Student: The target is a GIY-YIG endonuclease homologous superfamily domain-containing protein from Catovirus.

Target sequence: MENIIENQWSCYILKSLNPLYQNRTYVGSTNSVKRRIRQHNGNLTGGARATSIMRPNEFMCVLTGFPNKISALRCEWLLKHPNGTRKGNEKYSGIIGKINGVNYLLTQSEKWKLRSENCNIKIWIKEDLVGYLDINTFGNNIEVFLC

Starting antibody Fv, numbered sequentially along each chain: VH: QVQLVQSGAEVKKPGSSVKVSCKASGGTFDDYAIGWVRQAPGQGLEWVGSVFPGNGAPNYARKFQGRVTITADKSSNIAYMELTSLRFEDTAVYYCARIDTSKGNDDDRDLGSYMDVWGQGTTVTVSS VL: QSALTQPPSASGSPGQSVTISCTGTYNVFTKYNLVSWYQQHAGKVPKLMIFEDSKRPSGVPDRFSGSKSGNTASLTVSGLQAEDEADYYCSSLAIRRNRIVFGGGTKLTVL

Here is the predicted structure of the unmutated complex.
């Protein structure tokens, strides 16, 4: 994720590199992806309890280009609740499931107002996961970067 | 079996606009994307852009952004490409095509877009 | 400058095999990107000959075959016939902006 511009709000998905937690993921938001991964992996204070048990963590997918902090936080919430409810859904759990959640969020762009706000969203995703994005449905307002 | 039938040839002056239609016959667009490809005389195939009817998302090649509008109406099975501010170099045959976005069996990670059904082409000539 | 590079021409005698190459950049030829090939006779509509790297649509002779290795896709025409004289285009997806790209085309001449 070396090309992500710092001091801009992003919504991110971590995956565990720990063999005991191979399909465990975490969704969050930050204005500094470089600092945030260090916090989650214990190199800096301020990580999350959920990610400490599945260390080491790595970014699998990051969304950037939000107009403000509120938009990024809403993206985070929607990725945690892809059907708009508090109840989890197995379709949207785990590594592939979280990418399914990104696809759902992006195909519902009016629902979370991507197009109505003229956002140019950039998706930074691991090469081995890019095929799970529904890229063929994306318009000009979405760019995909391999990392 | 689906066929794509395009509107007839057009002769236009520089600075004007052209709107080409593409109608599905023998089937519907369903959730397939509709794309437009052009070919200037003696030249290769050039991507113009597409629209995905399900969410209306336009996707235009950078060269045409600002001058092209591509739409599709699922209810009528007609797609349109409008190109404005025409120049002499816009003289070309314009094809519509149905874009198959199917993933390969056994591996959901495959990325592909290919055009399985093509319209007959519409010649647009820009001359003064 | 296309993201997909093809030789401008290729030739062969009847009955021979000819291979047309298509070389892509990183953004086009990840190991998951699929390549398609189109044949176009002069004055005619392009026709899909190969999709998903190596699959043939119904009605395309099995003497047309496709493959991909690394950053290079190949279309091979075996048992070359006079009607194979045409332009051939490779195509794939440029992932960054969901854009379809074409190679510059290869004119195949049957000698």
């Amino acid at each position: 994720m070396e090309n992500i511009i710092e001091n801009q709000w992003s919504c991110y998905i971590l995956k565990s590199l720990n063999p005991l937690y191979q399909n465990r993921t975490y969704v969050g938001s930050t204005n500094s992806v470089k600092r945030r991964i260090r916090q989650h992996n214990g190199n800096l204070t301020g990580g999350a309890r959920a990610t400490s048990i599945m260390r080491p963590n790595e970014f699998m997918c990051v969304l950037t280009g939000f107009p403000n902090k509120i938009s990024a936080l809403r993206c985070e919430w929607l990725l945690k609740h892809p059907n708009g409810t508090r109840k989890g859904n197995e379709k949207y759990s785990g590594i592939i499931g979280k990418i399914n959640g990104v696809n759902y969020l992006l195909t519902q762009s009016e629902k979370w107002k991507l197009r109505s706000e003229n956002c140019n969203i950039k998706i930074w995703i691991k090469e081995d996961l890019v095929g799970y994005l529904d890229i063929n449905t994306f318009g000009n307002n979405i760019e995909v970067f391999l990392c | 079996q689906v066929q794509l039938v395009q509107s007839g040839a057009e002769v236009k002056k520089p600075g004007s606009s052209v709107k080409v239609s593409c109608k599905a016959s023998g089937g519907t667009f369903d959730d397939y994307a509709i794309g437009w490809v052009r070919q200037a005389p003696g030249q290769g195939l050039e991507w113009v852009g597409s629209v995905f009817p399900g969410n209306g998302a336009p996707n235009y090649a950078r060269k045409f952004q600002g001058r092209v509008t591509i739409t599709a109406d699922k209810s009528s099975n007609i797609a349109y490409m409008e190109l404005t501010s025409l120049r002499f170099e816009d003289t070309a045959v314009y094809y519509c095509a149905r874009i198959d976005t199917s993933k390969g069996n056994d591996d959901d990670r495959d990325l592909g877009s290919y055009m399985d059904v093509w319209g007959q082409g519409t010649t647009v000539t820009v001359s003064s | 400058q296309s993201a997909l590079t093809q030789p401008p021409s290729a030739s062969g005698s009847p009955g021979q095999s000819v291979t047309i190459s298509c070389t892509g950049t990183y953004n086009v030829f990840t190991k998951y990107n699929l390549v398609s090939w189109y044949q176009q006779h002069a004055g005619k509509v392009p026709k899909l000959m190969i999709f998903e790297d190596s699959k043939r649509p119904s009605g395309v002779p099995d003497r047309f075959s496709g493959s991909k290795s690394g950053n290079t896709a190949s279309l091979t025409v075996s048992g070359l016939q006079a009607e194979d004289e045409a332009d051939y285009y490779c195509s794939s997806l440029a992932i960054r902006r969901n854009r379809i790209v074409f190679g510059g085309g290869t004119k195949l001449t049957v000698l």

Tutor: Every structure and binding effect discussed here is predicted by computer rather than measured.

Student: What does light Tyr26Ala + light Arg97Lys do?

Tutor: Light Tyr26 grazes target Glu127, while light Arg97 forms a salt bridge with target Glu143. Predicted affinity falls sharply, and the antibody cannot be placed reliably on the target. Lysine keeps the charge, so arginine's reach or shape may matter, but losing the tyrosine could also be responsible.

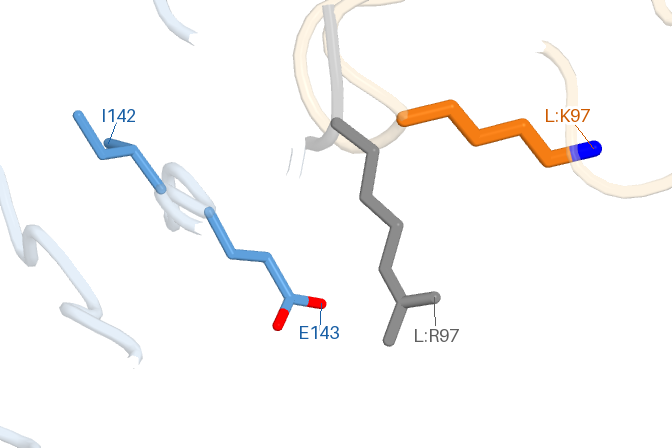
Light Arg97Lys is shown with target Ile142 and Glu143, the old side chain in gray, the new in orange and the target residues in blue. Each close-up shows one of several predicted models, with close polar atoms joined by dashes; only those that persist from model to model count as bonds in the text.

Student: How about heavy Asn59Tyr + light Arg96Phe?

Tutor: Heavy Asn59 hydrogen-bonds to the backbone of target Phe138. Light Arg96 makes a salt bridge with target Glu143, pairs backbones with Val144 and rests against Phe145. The variant is predicted to bind far worse, with no dependable binding arrangement. Both mutations remove a polar group used at the interface, and either loss could explain it.

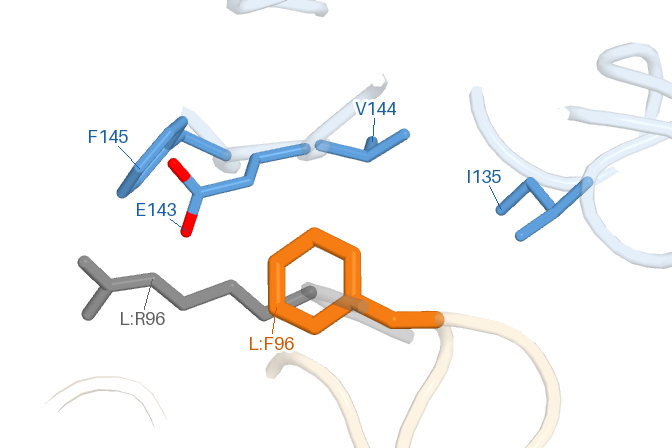
Light Arg96Phe appears with target Ile135, Glu143, Val144 and Phe145.

Student: And light Tyr26Asp + light Arg96Ile?

Tutor: The tyrosine brushes target Glu127, and the arginine engages target Glu143 through Phe145. This variant is far inferior to the starting design by the score, and its placement is uncertain. Adding a negative charge and removing a positive one probably suits this acidic surface poorly.

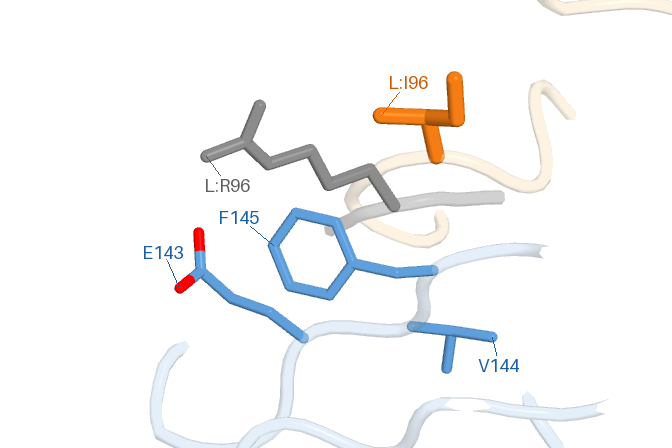
Light Arg96Ile is drawn beside target Glu143, Val144 and Phe145.

Student: What happens with heavy Thr101Gln + light Thr30Asn?

Tutor: Heavy Thr101, in CDR-H3, lies against target Asn136, and light Thr30 skims target Glu127 and Leu146. Predicted affinity rises, making this the current lead. Heavy Gln101 hydrogen-bonds to the backbone of target Leu133, Ile135 and Asn136, whereas light Asn30 only grazes target Leu146. Glutamine's longer reach to the exposed backbone is a plausible reason, though neither mutation is tested alone.

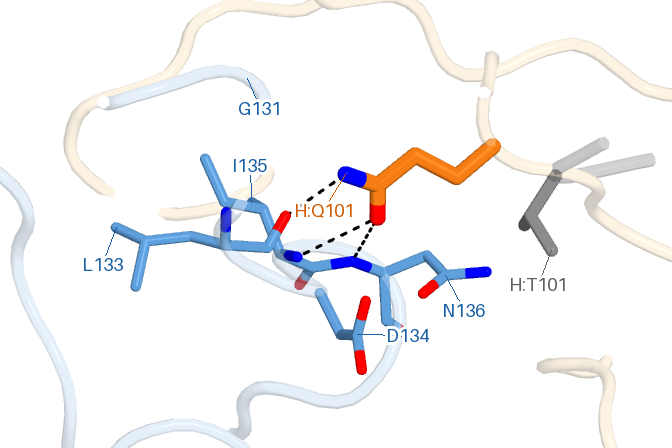
Heavy Thr101Gln is shown with target Gly131 and Leu133 through Asn136.

Student: Starting from that lead, what about heavy Phe52Asn + light Arg96Met?

Tutor: Heavy Phe52, in CDR-H2, rests on target Thr137, and light Arg96 pairs with target Glu143. The combination is predicted to impair binding severely and gives no trustworthy model of the complex. Methionine offers much of arginine's length without its charge, while asparagine gives up an aromatic surface. Either may be costly.

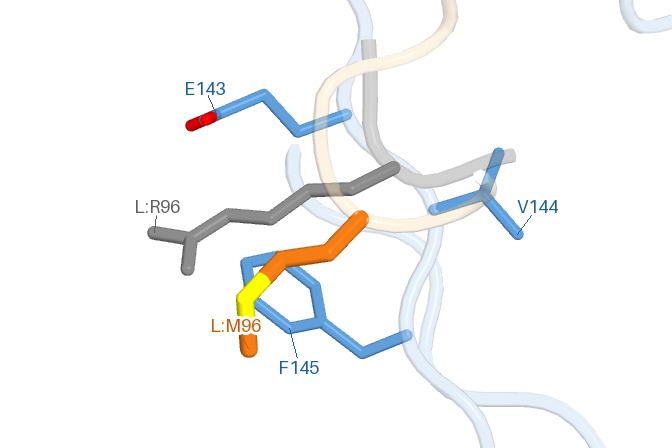
Light Arg96Met appears beside target Glu143, Val144 and Phe145.

Student: What comes of heavy Gly104Ala + heavy Asp106Gly?

Tutor: Both sit in CDR-H3, where Gly104 has no lasting target contact and Asp106 just reaches target Tyr132. The variant is predicted to bind better and becomes the current lead. Heavy Ala104 nestles against target Gly131 and Tyr132, with a hydrogen bond between its backbone and that of Gly131. Heavy Gly106 stays marginal. Alanine may steady the loop while the new glycine lets it bend, but their effects cannot be separated.

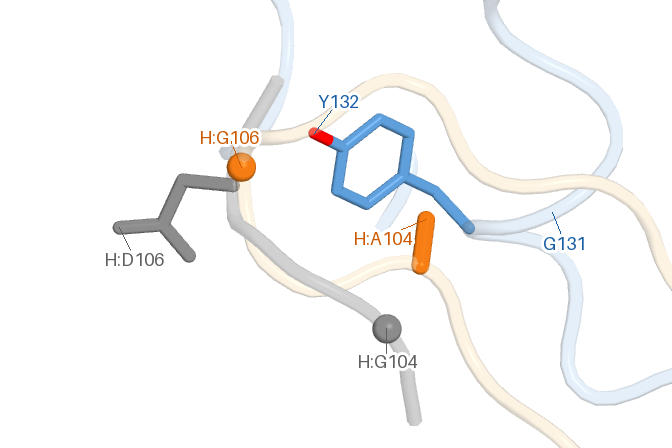
Heavy Gly104Ala + heavy Asp106Gly are drawn with target Gly131 and Tyr132.

Student: How does heavy Pro58Thr + heavy Gly106Pro compare?

Tutor: Heavy Pro58 shares a backbone hydrogen bond with target Asn140, and heavy Gly106 brushes target Tyr132. Predicted affinity falls. Both contacts survive, so they don't explain the drop. Proline restricts the backbone, and removing it from one loop or adding it to another may disturb their shapes.

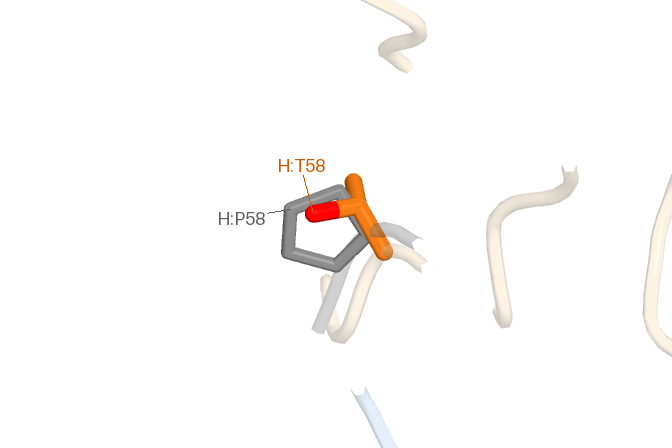
Heavy Pro58Thr is shown with no target residue near enough to draw.

Student: What about heavy Asp31Tyr + light Tyr32Phe?

Tutor: Heavy Asp31 makes no consistent contact, and light Tyr32, in CDR-L1, leans on target Glu127. By the score, the variant is greatly inferior. Heavy Tyr31 remains unengaged, light Phe32 touches target Glu127 and Asp128, and heavy Asn59 loses its bond to target Phe138. The missing hydroxyl might matter, but these contacts hardly account for so large a loss.

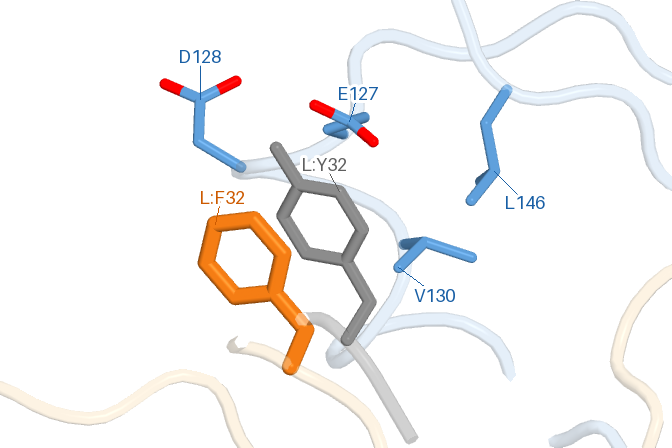
Light Tyr32Phe appears with target Glu127, Asp128, Val130 and Leu146.

Student: And light Leu93Phe + light Arg96Met?

Tutor: Within CDR-L3, Leu93 sits against target Ile135, and Arg96 holds its salt bridge to target Glu143. Predicted affinity falls steeply, and no convincing bound position emerges. The larger ring might crowd target Ile135, but every variant lacking light Arg96 fares this way, which suggests that the arginine matters.

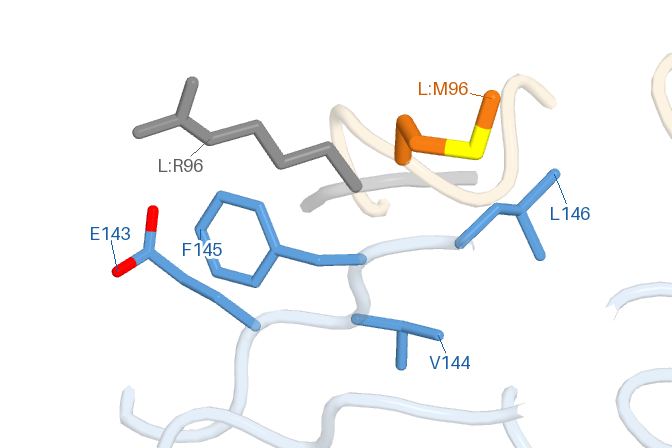
Light Arg96Met is drawn with target Glu143 through Leu146.

Student: What is the effect of heavy Phe52Pro + heavy Ala104Ser?

Tutor: Heavy Phe52 contacts target Thr137, while heavy Ala104 meets target Gly131 and Tyr132. The variant is predicted to bind much worse. Proline still touches target Thr137, but serine loses the packing and backbone bond with target Gly131. Heavy Asn55, Pro58 and Gln101 also lose hydrogen bonds, so both CDR-H2 and CDR-H3 may have shifted.

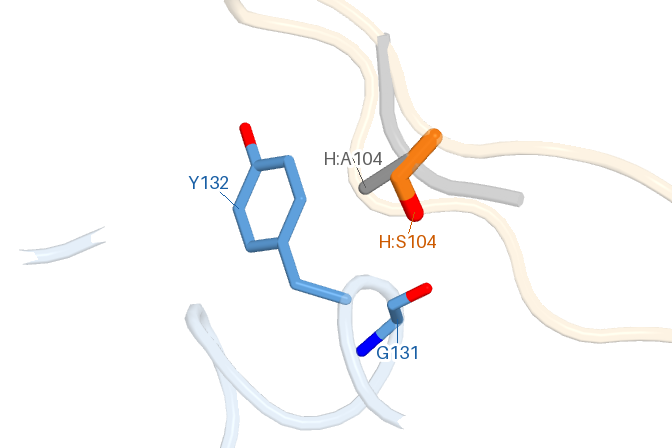
Heavy Ala104Ser is shown beside target Gly131 and Tyr132.

Student: How does heavy Pro58Val + heavy Ser113Leu fare?

Tutor: Heavy Pro58 has its backbone bond to target Asn140, and heavy Ser113 has no regular partner on the target. The pair is predicted to impair binding. Valine keeps the bond, and leucine reaches target Ile135 and Asn136. However, heavy Gln101 stops packing against target Asn136, and heavy Asn59 trades target Phe138 and Gly139 for Asn140. The added bulk may displace a useful neighbor, or the proline's rigidity may be missed.

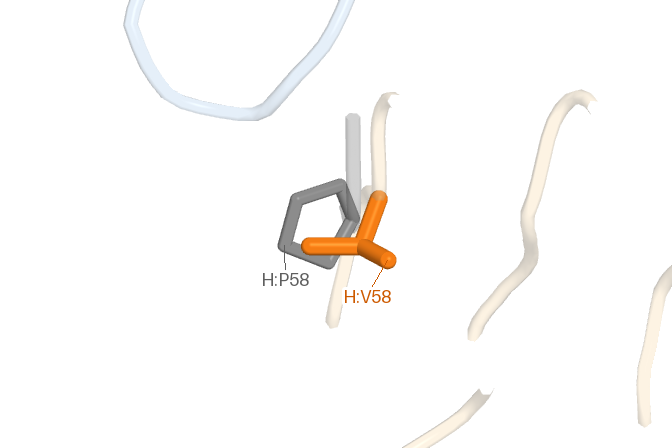
Heavy Pro58Val appears without any target residue in drawing range.

Student: What of heavy Pro58Thr + light Tyr32His?

Tutor: The proline bonds to the backbone of target Asn140, and the tyrosine rests against target Glu127. This variant is inferior to the current lead by the score. Threonine retains the backbone bond and histidine even adds a hydrogen bond to target Glu127, so the contacts leave the result unexplained. Each replacement of heavy Pro58 accompanies a decline, hinting at a role in loop shape.

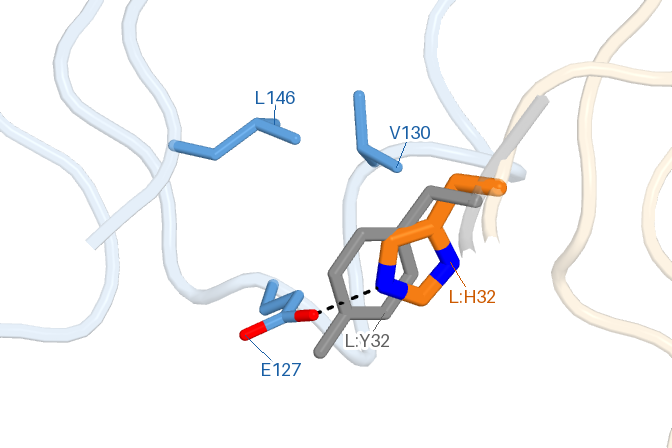
Light Tyr32His is drawn with target Glu127, Val130 and Leu146.

Student: And light Tyr32Asp + light Leu93Met?

Tutor: The original residues touch target Glu127 and Ile135, respectively. There is a large fall in predicted affinity. Both contacts persist, but light Asp32 puts a negative charge next to target Glu127, and heavy Leu111 loses touch with target Gly131. Repulsion probably contributes, though the methionine may too.

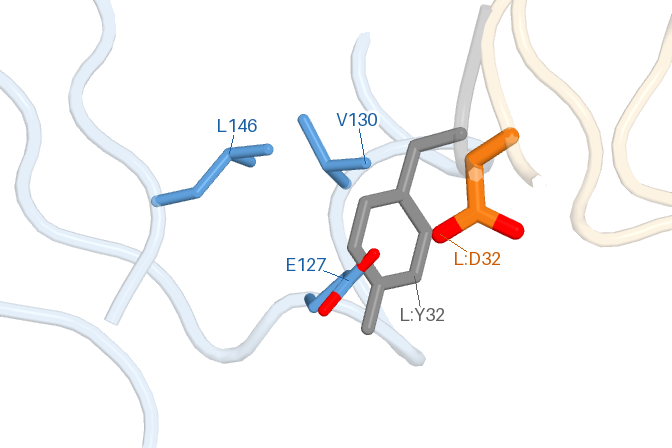
Light Tyr32Asp is shown with target Glu127, Val130 and Leu146.

Student: What does heavy Asp31Gln + light Arg99Lys give?

Tutor: Heavy Asp31 has no stable contact, and light Arg99 only skims target Asn140. The variant is predicted to bind worse. Neither new residue engages the target steadily. Heavy Asn55 gains a bond to target Arg115, while heavy Asn59 loses its bond to target Phe138 and heavy Gln101 its packing against target Asn136. The cause is unclear and may be indirect.

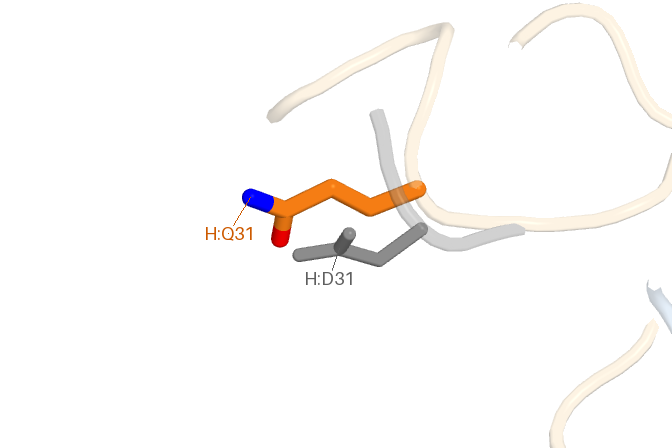
Heavy Asp31Gln is pictured with no target residue close enough to include.

Student: What about heavy Leu111Phe?

Tutor: Heavy Leu111, in CDR-H3, covers target Val130, Gly131 and Ile135. The mutation is predicted to improve binding and joins the current lead. Phenylalanine contacts the same residues, probably filling this nonpolar patch more fully. Elsewhere, heavy Arg109 gains a bond to the backbone of target Asp128, light Asn30 settles against target Glu127, and heavy Asn59 switches its bond from target Phe138 to Asn140. Here the gain belongs to a single mutation.

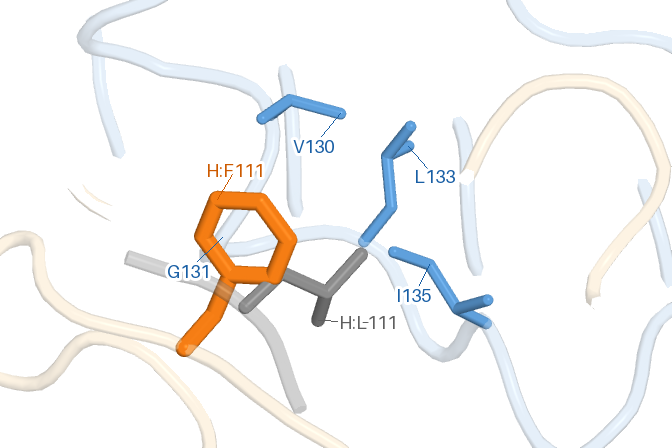
Heavy Leu111Phe appears with target Val130, Gly131, Leu133 and Ile135.

Student: How about heavy Phe52Met + heavy Gly106Leu?

Tutor: Heavy Phe52 lies on target Thr137, and the backbone of heavy Gly106 now hydrogen-bonds to target Tyr132. Predicted affinity falls. Methionine merely brushes target Asn136 and Thr137, and heavy Asn55 loses its bond to the latter. Leucine grazes target Ile96, while the bond to target Tyr132 passes to heavy Asn105. Looser packing or reduced loop flexibility could be the reason.

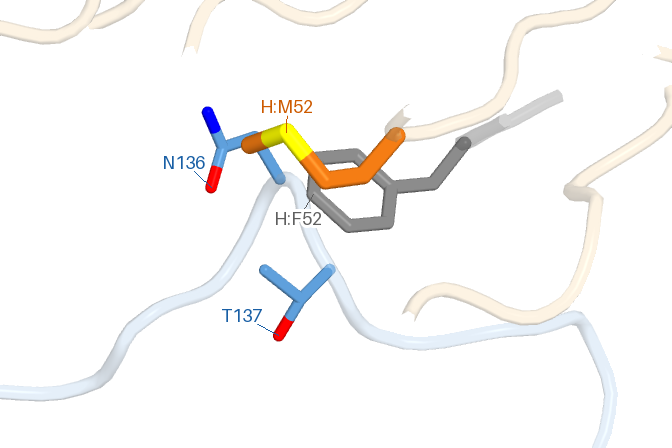
Heavy Phe52Met is drawn beside target Asn136 and Thr137.

Student: Which design comes out best overall?

Tutor: The one carrying heavy Thr101Gln + Gly104Ala + Asp106Gly + Leu111Phe and light Thr30Asn. It is predicted to bind far better than the start, and its interface is modelled with confidence.

Final sequence: VH: QVQLVQSGAEVKKPGSSVKVSCKASGGTFDDYAIGWVRQAPGQGLEWVGSVFPGNGAPNYARKFQGRVTITADKSSNIAYMELTSLRFEDTAVYYCARIDQSKANGDDRDFGSYMDVWGQGTTVTVSS VL: QSALTQPPSASGSPGQSVTISCTGTYNVFNKYNLVSWYQQHAGKVPKLMIFEDSKRPSGVPDRFSGSKSGNTASLTVSGLQAEDEADYYCSSLAIRRNRIVFGGGTKLTVL

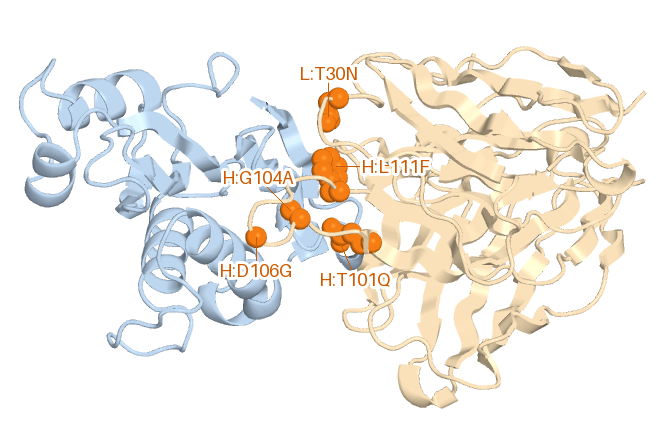
The whole final complex shows the target in pale blue, the antibody in pale orange and the side chains that differ from the start as orange spheres.

Student: So what does this target want from a binder?

Tutor: The predictions favor a CDR-H3 fitted closely to target Val130 through Asn136. The clearest preference is an aromatic ring at heavy 111. Paired mutations also support a long amide at heavy 101 to bond with the target backbone, alanine at heavy 104 and glycine at heavy 106.

Around that core, they favor positive charges facing the target's acids: light Arg96 and Arg97 at target Glu143, heavy Lys103 at target Asp134, and heavy Arg109 at target Asp128. They also favor keeping the packing of heavy Phe52, light Tyr32 and light Leu93, the rigid heavy Pro58, and the hydrogen-bonding heavy Asn59 and light Asn98.

The changes to avoid, with the caution that each comes paired with another, are replacing those light-chain arginines, placing an acid beside target Glu127, and adding or removing prolines in the contacting heavy-chain loops.